A phenylalanine on a β-strand, close beside a helix, is the landmark of this site on a sensor histidine kinase from Staphylococcus hyicus. The binder is a nanobody of 126 residues. Every structure and binding effect described here is a computed prediction, and nothing has been measured.

Target sequence: MNALDYELELESYVINDFVQEQFMSYFNQFHEKGMVVTFHMPTSYRAFIHHESMIRVLDNVTQNSLRYGNNIVNVSIQELQDDLIVCIQNDTMLDLRTEQLSHLFERSYTLDESRTQQQTGVGLYIVKTLMLRQQGDASIQFNQPMFEMRLTLKRDTACVT

Starting nanobody: QVQLQESGGGLVQAGGSLRLSCAASGGTSSLRTMAWFRQAPGKAREFAAGILLSDGSTDYEDSVKGRFTISRDNAKNTMYLQMNSLKPEDTAVYYCAATRIALVGRMDPIRLYNYWGKGTQVTVSS

Computed backbone of the complex, before any changes:
Amino acid sequence: MNALDYELELESYVINDFVQEQFMSYFNQFHEKGMVVTFHMPTSYRAFIHHESMIRVLDNVTQNSLRYGNNIVNVSIQELQDDLIVCIQNDTMLDLRTEQLSHLFERSYTLDESRTQQQTGVGLYIVKTLMLRQQGDASIQFNQPMFEMRLTLKRDTACVT
Amino acid sequence: QVQLQESGGGLVQAGGSLRLSCAASGGTSSLRTMAWFRQAPGKAREFAAGILLSDGSTDYEDSVKGRFTISRDNAKNTMYLQMNSLKPEDTAVYYCAATRIALVGRMDPIRLYNYWGKGTQVTVSS
Repeated sequence: MNALDYELELESYVINDFVQEQFMSYFNQFHEKGMVVTFHMPTSYRAFIHHESMIRVLDNVTQNSLRYGNNIVNVSIQELQDDLIVCIQNDTMLDLRTEQLSHLFERSYTLDESRTQQQTGVGLYIVKTLMLRQQGDASIQFNQPMFEMRLTLKRDTACVT
Repeated sequence: QVQLQESGGGLVQAGGSLRLSCAASGGTSSLRTMAWFRQAPGKAREFAAGILLSDGSTDYEDSVKGRFTISRDNAKNTMYLQMNSLKPEDTAVYYCAATRIALVGRMDPIRLYNYWGKGTQVTVSS
């Protein structure tokens, strides 16, 4: 918190571009793993974000989908009142219990309870932390076999063209 | 290597029609979305119409909606653009484009298209 307690300025950005660019940078890896990437973005949205923080968030989420995804990655943006929800959904072979879902954002949590180091656990803590600092949130839904990361952002409702 | 070849461009009077074709060859089984972009003199290249190969769903830029129809023939690996009620402002080089990303709803982000044809000129005279 200390190094990042300086006043963070949120700026308006086309969030579609951020998300699309992040997945494009990993596209060959998704393709080599046999995963199909689908963008469902019928509307262009602007959101208030901290640029550098959102890059880190999307990098972690994208790497998670690549590591644990099986066949598909679906990326969409939903409008909810004054918020936008970026939804990043992948199928997975992991069998996640409801108990595990409540812990996925904890700093030391790992999906492998045998104590092998787990990049996912640290990465999801960082995702939650950076989203909260942007006046947003991060949450997970899991309906076997579909894992969904939901990133909540403040929508910029100014002129959209 | 995916290769795209356009055909069907030419000179036509306002109110007339043209049909553009785009033949795709090489490694085409990985393609998910195809589109037509156009570039008028002195302007940026812009989206005109797109089609998702899996289900045939389409997307159109507002200025061509109702006049242009995109379609495909998967057996021939060919995409078509039927252009009716042509106007002088439709004068442009028309480019065939393709991507391995499935685009649902909006297909217009040009940066998502990895494969491009050389373009075919369409000129609409008054």

Residues are numbered sequentially along each chain, not by an antibody scheme. The landmark is target F39, on the strand running from V36 to H40, which leads into a loop carrying P42 and S44. The helical side of the site presents D17, Q20, E21, F23, M24, F27 and H31.

The nanobody engages this surface through its CDR3 loop. Its A102 and V104 form backbone hydrogen bonds with the target strand, while I101, L103 and L112 gather around target F39. Binder R111 makes salt bridges to target D17 and E21. Each variant adds one mutation to the baseline, the best design so far, and is compared with it.

## Variant 1: N114F

With the mutation N114F, predicted binding improves relative to the baseline. The binder's asparagine, in CDR3, only grazes target M24, whereas phenylalanine lies against both M24 and F27. Covering these nonpolar helix residues with a nonpolar side chain probably explains the gain. Elsewhere, binder R32 now meets target V36, and binder I101 reaches target V37. N114F joins the baseline.

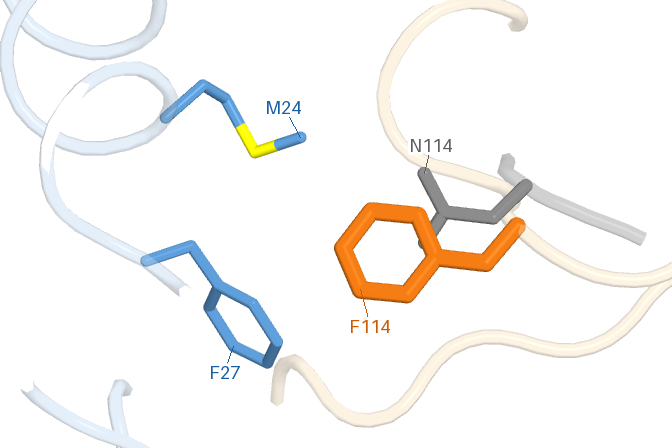
N114F beside target M24 and F27, with the old side chain in gray, the new one in orange and the target's residues in blue. The close-ups each come from a single predicted structure, whose polar contacts are dashed; some don't hold up in repeat predictions, and the text doesn't count them.

## Variant 2: F114L

For F114L, the model expects binding to hold about level. Leucine rests on target M24 and F27 just as phenylalanine does. This suggests that the position benefits from a sizeable hydrophobic group, with no particular need for an aromatic ring. The baseline keeps F114.

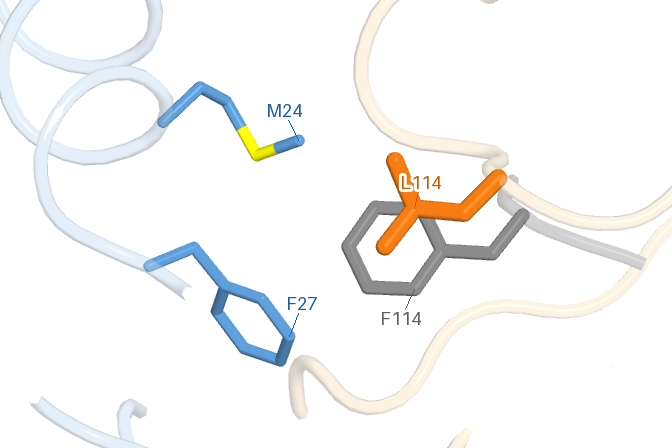
F114L with target M24 and F27.

## Variant 3: V104T

In summary, V104T is a large predicted setback. The binder's valine sits against target H40 while its backbone hydrogen-bonds to target F39. Threonine has nearly the same shape, with a hydroxyl replacing a methyl, yet the variant cannot be placed reliably on the target. Added polarity may be the cause, but there are no trustworthy new contacts to check. V104 stays.

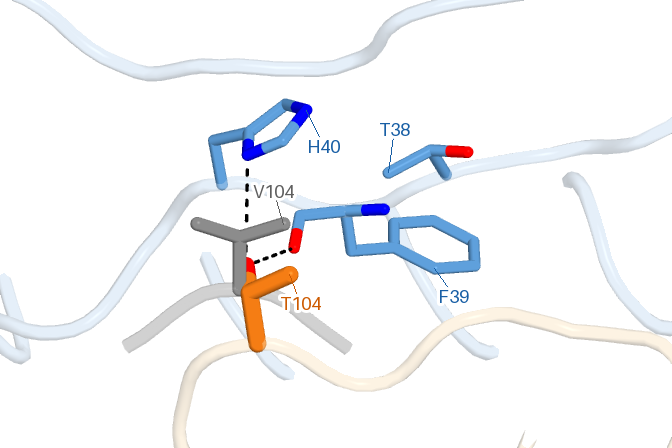
V104T with target T38, F39 and H40.

## Variant 4: P109D

When you put P109D into the binder, predicted affinity falls sharply. This CDR3 proline only brushes target Q20, and the aspartate variant has no dependable bound structure. Proline restricts the backbone, so it may help shape the loop. Aspartate also brings a negative charge toward the region of target D17. Either effect could contribute, and the baseline retains P109.

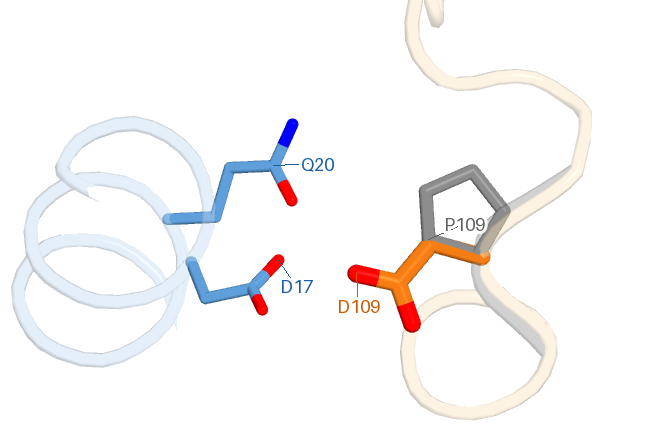
P109D laid onto the earlier design's pose, with target D17 and Q20.

## Variant 5: L103F

The computed verdict on L103F is much weaker binding than the baseline. Both side chains touch target F39, so the local contact says little. The visible change is at binder R111, which loses its packing and salt bridge with target D17 and its hydrogen bond to Q20. The larger ring may shift the loop enough to spoil these interactions. L103 is kept.

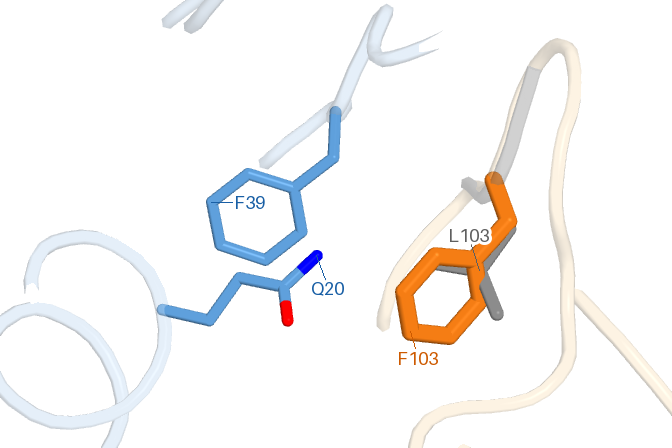
L103F with target Q20 and F39.

## Variant 6: R100G

For R100G, the model expects binding to rise. The binder's arginine, in CDR3, lies along target F27 and H31 and hydrogen-bonds to H31, while glycine scarcely reaches F27. Contacts alone do not explain an improvement. Perhaps holding a flexible, charged side chain against this aromatic patch costs more than its interactions repay. R100G is carried forward alongside N114F.

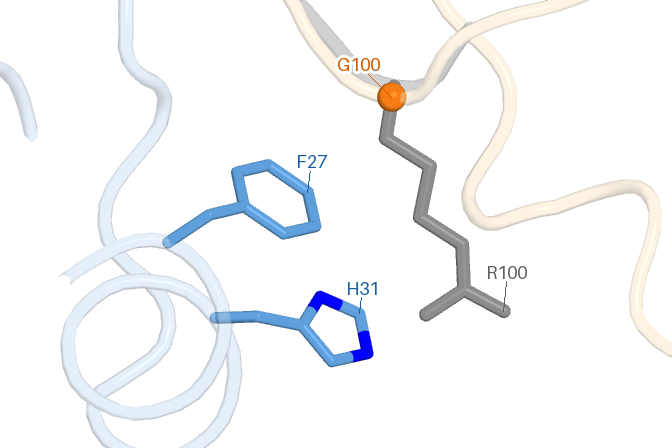
R100G with target F27 and H31.

## Variant 7: L112Q

L112Q amounts to a major setback in the prediction. The binder's leucine touches target Q20 and M24 on the helix and F39 on the strand, bridging both sides of the site. With glutamine, the model finds no convincing way to dock the nanobody. A polar amide is probably a poor substitute in this largely hydrophobic space, and L112 remains.

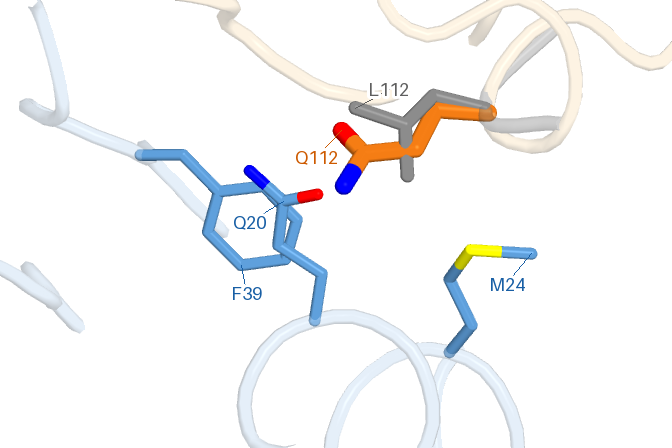
L112Q superimposed on the earlier design's pose, with target Q20, M24, F39 and M41.

## Variant 8: L103R

Put L103R into the binder, and its expected affinity drops steeply. Leucine offers target F39 a compact nonpolar surface, whereas the longer, charged arginine leaves the binding arrangement uncertain. Taken with L103F, this suggests that the position has little room for a larger side chain. The baseline is unchanged.

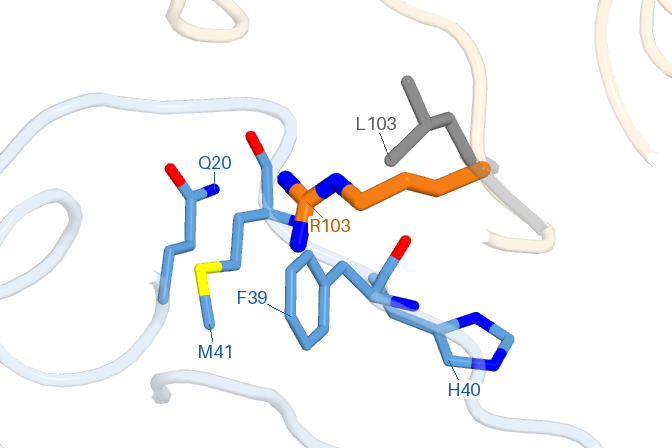
L103R overlaid on the earlier design's pose, with target Q20, F39, H40 and M41.

## Variant 9: V104T

The mutation V104T, now on a baseline containing G100, greatly weakens predicted binding. This time there is a structure to inspect. Threonine preserves the backbone bond to target F39 and replaces valine's packing on H40 with hydrogen bonding to that residue. New hydrogen bonds need not be a net gain, because polar groups give up bonds to water to form them. That may be the problem here, and V104 stays.

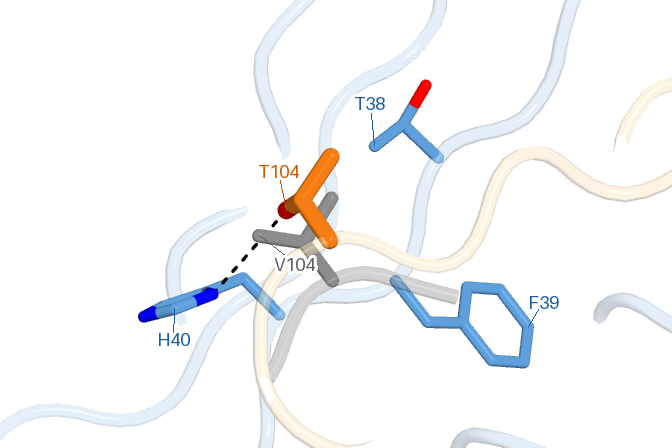
V104T with target T38, F39 and H40.

## Variant 10: I101Y

For I101Y, the model expects binding to fall. The binder's isoleucine sits among target M24, F27, V37 and F39, a hydrophobic pocket between helix and strand. Tyrosine keeps these neighbors and hydrogen-bonds to the backbone of target F23, while binder P109 settles against target Q20. Nothing in these contacts is an obvious loss, so the cost may lie in burying the hydroxyl or fitting the larger side chain. I101Y is set aside.

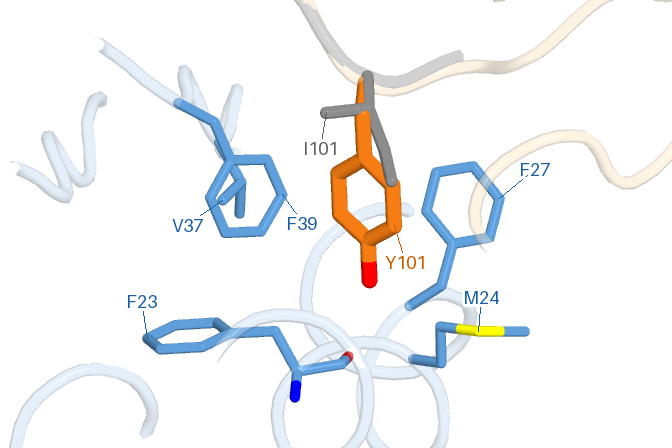
I101Y with target F23, M24, F27, V37 and F39.

## Variant 11: I101F

The summary for I101F is a predicted improvement. Phenylalanine retains isoleucine's contacts with target M24, F27, V37 and F39 and extends the packing to F23. Binder P109 again settles against target Q20, as it does with tyrosine, so that contact cannot explain the difference between them. The pocket seems to welcome the ring and penalize tyrosine's hydroxyl. I101F enters the baseline.

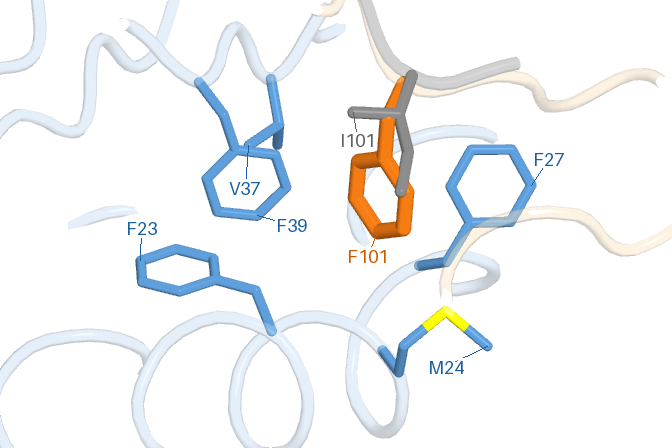
I101F with target F23, M24, F27, V37 and F39.

## Variant 12: S30G

When you introduce S30G, modelled affinity stays about the same. This binder position lies in CDR1, at the rim of the interface, and serine and glycine alike make only glancing contact with target H31. The serine side chain appears to contribute little. The baseline keeps S30.

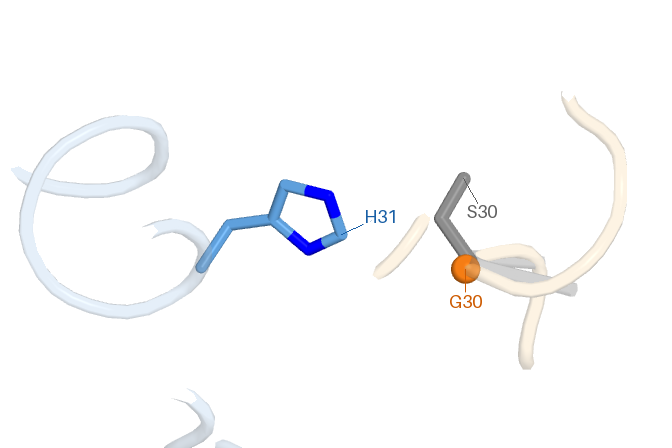
S30G with target H31.

## Variant 13: V104Y

With V104Y, computed binding weakens relative to the baseline. Tyrosine maintains the backbone bond to target F39 and the contact with H40, and it also spreads onto T38. The wider contact does not pay off. Like threonine, tyrosine carries a polar group that valine lacks, and its bulk may be a further burden beside the strand. V104 is retained.

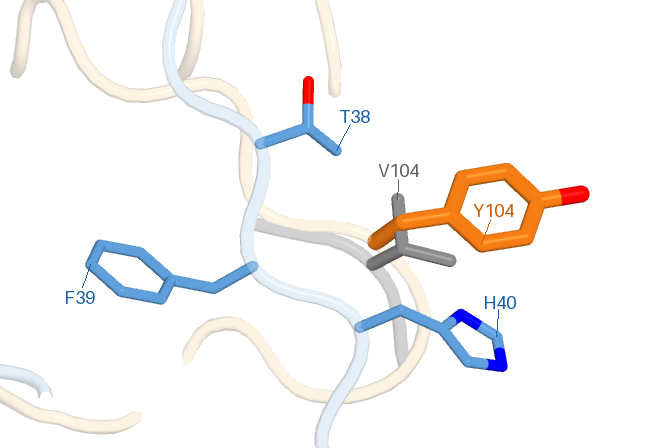
V104Y with target T38, F39 and H40.

## Variant 14: S30Q

For S30Q, the model expects binding to remain roughly level. Glutamine is long enough to rest against target H31, which the binder's serine hardly reaches. Since neither removing nor lengthening this side chain makes a clear difference, the position looks tolerant. S30 stays in place.

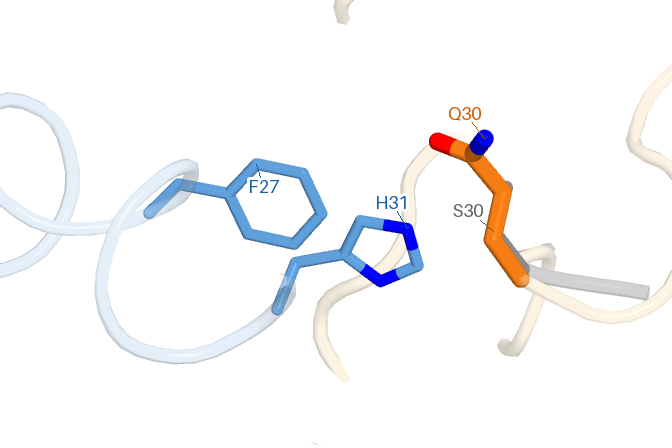
S30Q with target F27 and H31.

## Variant 15: L112Y

L112Y comes out as a severe predicted setback. Tyrosine still touches target Q20 and F39 and adds a hydrogen bond to Q20, but it gives up leucine's contact with M24. Binder P109 also loses its packing on Q20, and binder R111 its hydrogen bond to it. Together with L112Q, this points to a need for a snug, nonpolar side chain. The baseline keeps L112.

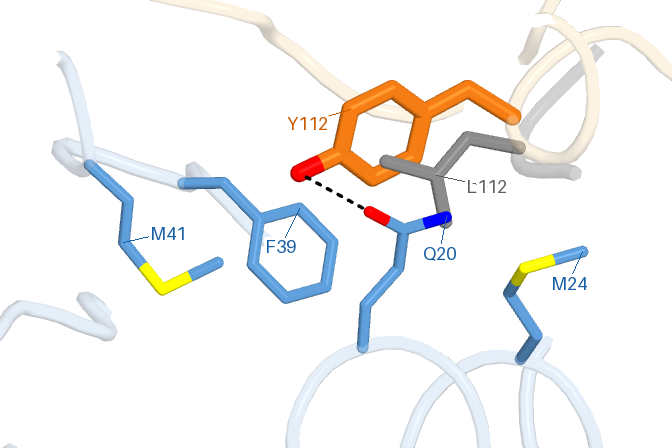
L112Y with target Q20, M24, F39 and M41.

## Variant 16: V104N

When you put V104N into the binder, predicted affinity falls. Asparagine reproduces valine's backbone bond to target F39 and its packing on H40, so the contacts do not account for the decline. Every replacement tried here adds a polar group, which suggests a preference for a nonpolar side chain, though it leaves unclear why threonine fares worst. V104 remains.

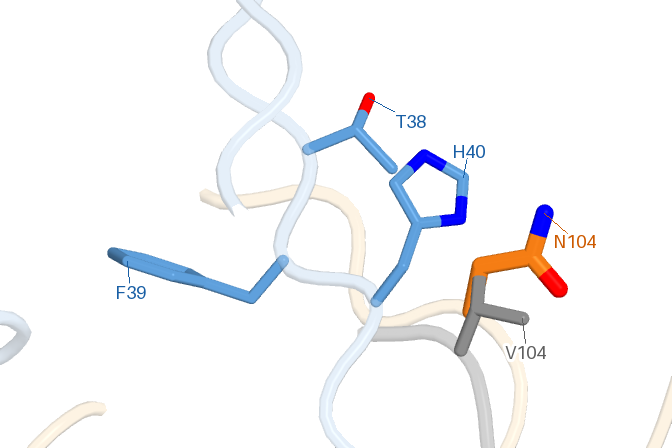
V104N with target T38, F39 and H40.

## Variant 17: L103R

The call on L103R, now in a baseline containing F101, is far weaker predicted binding. Leucine's contact with target F39 again gives way to a complex that cannot be modelled with confidence. Better filling of the nearby pocket apparently does not compensate for a long, charged side chain here. L103 is kept.

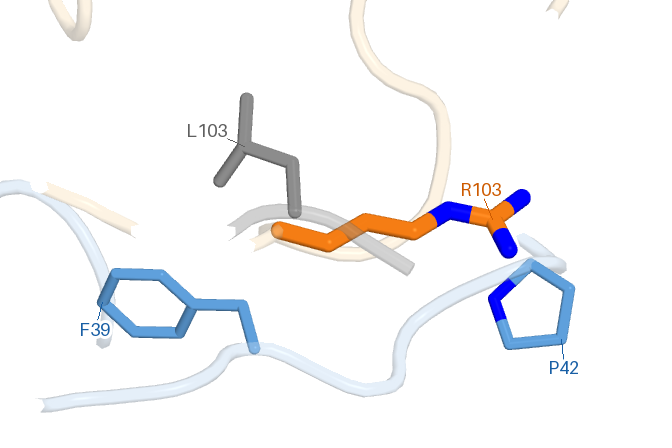
L103R laid onto the earlier design's pose, with target F39 and P42.

## Variant 18: G100F

For G100F, the model expects binding to hold roughly steady. Phenylalanine covers target F27 and H31, where glycine makes almost no contact, and binder R111 gains packing on target Q20. Because a large ring does about as well as glycine, the earlier benefit of R100G probably reflects removing arginine more than making space. G100 stays.

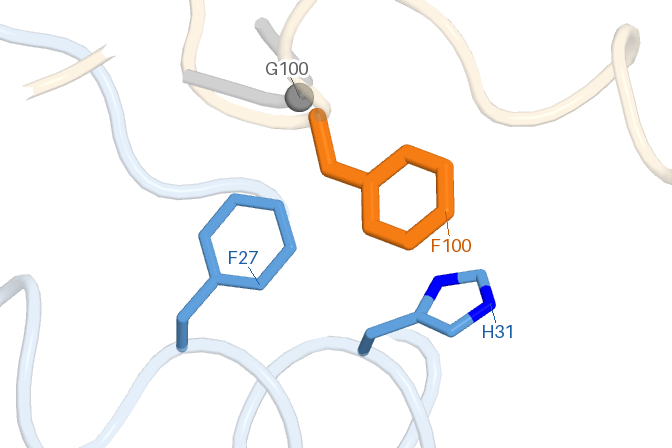
G100F with target F27 and H31.

## The resulting design

The best design combines R100G, I101F and N114F, all in CDR3. It is predicted to bind far better than the starting nanobody, and its interface is modelled with confidence.

Final nanobody: QVQLQESGGGLVQAGGSLRLSCAASGGTSSLRTMAWFRQAPGKAREFAAGILLSDGSTDYEDSVKGRFTISRDNAKNTMYLQMNSLKPEDTAVYYCAATGFALVGRMDPIRLYFYWGKGTQVTVSS

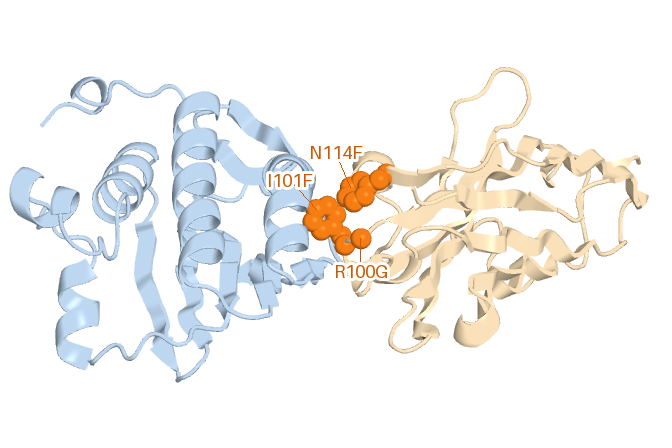
The whole final complex, with the target in pale blue, the binder in pale orange and the side chains that differ from the start as orange spheres.

The predictions favor a binder that covers the hydrophobic surface between the target's helix and strand. Phenylalanine at binder position 101 fills the pocket formed by target F23, M24, F27, V37 and F39, and either phenylalanine or leucine at 114 covers M24 and F27. Leucine is preferred at binder positions 103 and 112, both against target F39.

Binder A102 and V104 supply backbone hydrogen bonds to the strand, with the small, nonpolar valine favored over every alternative tried. Around this core, binder R111 pairs with target D17 and Q20, and binder R106 meets target P42 and S44, although no variant tests either arginine. Proline is favored over aspartate at binder position 109. Position 30 is permissive, and 100 accepts glycine or phenylalanine.

The predictions argue against arginine at binder position 100, polar groups at 101, 104 and 112, and larger side chains at 103. On this target they favor well-fitted nonpolar side chains in the core, even where a polar replacement offers an extra hydrogen bond.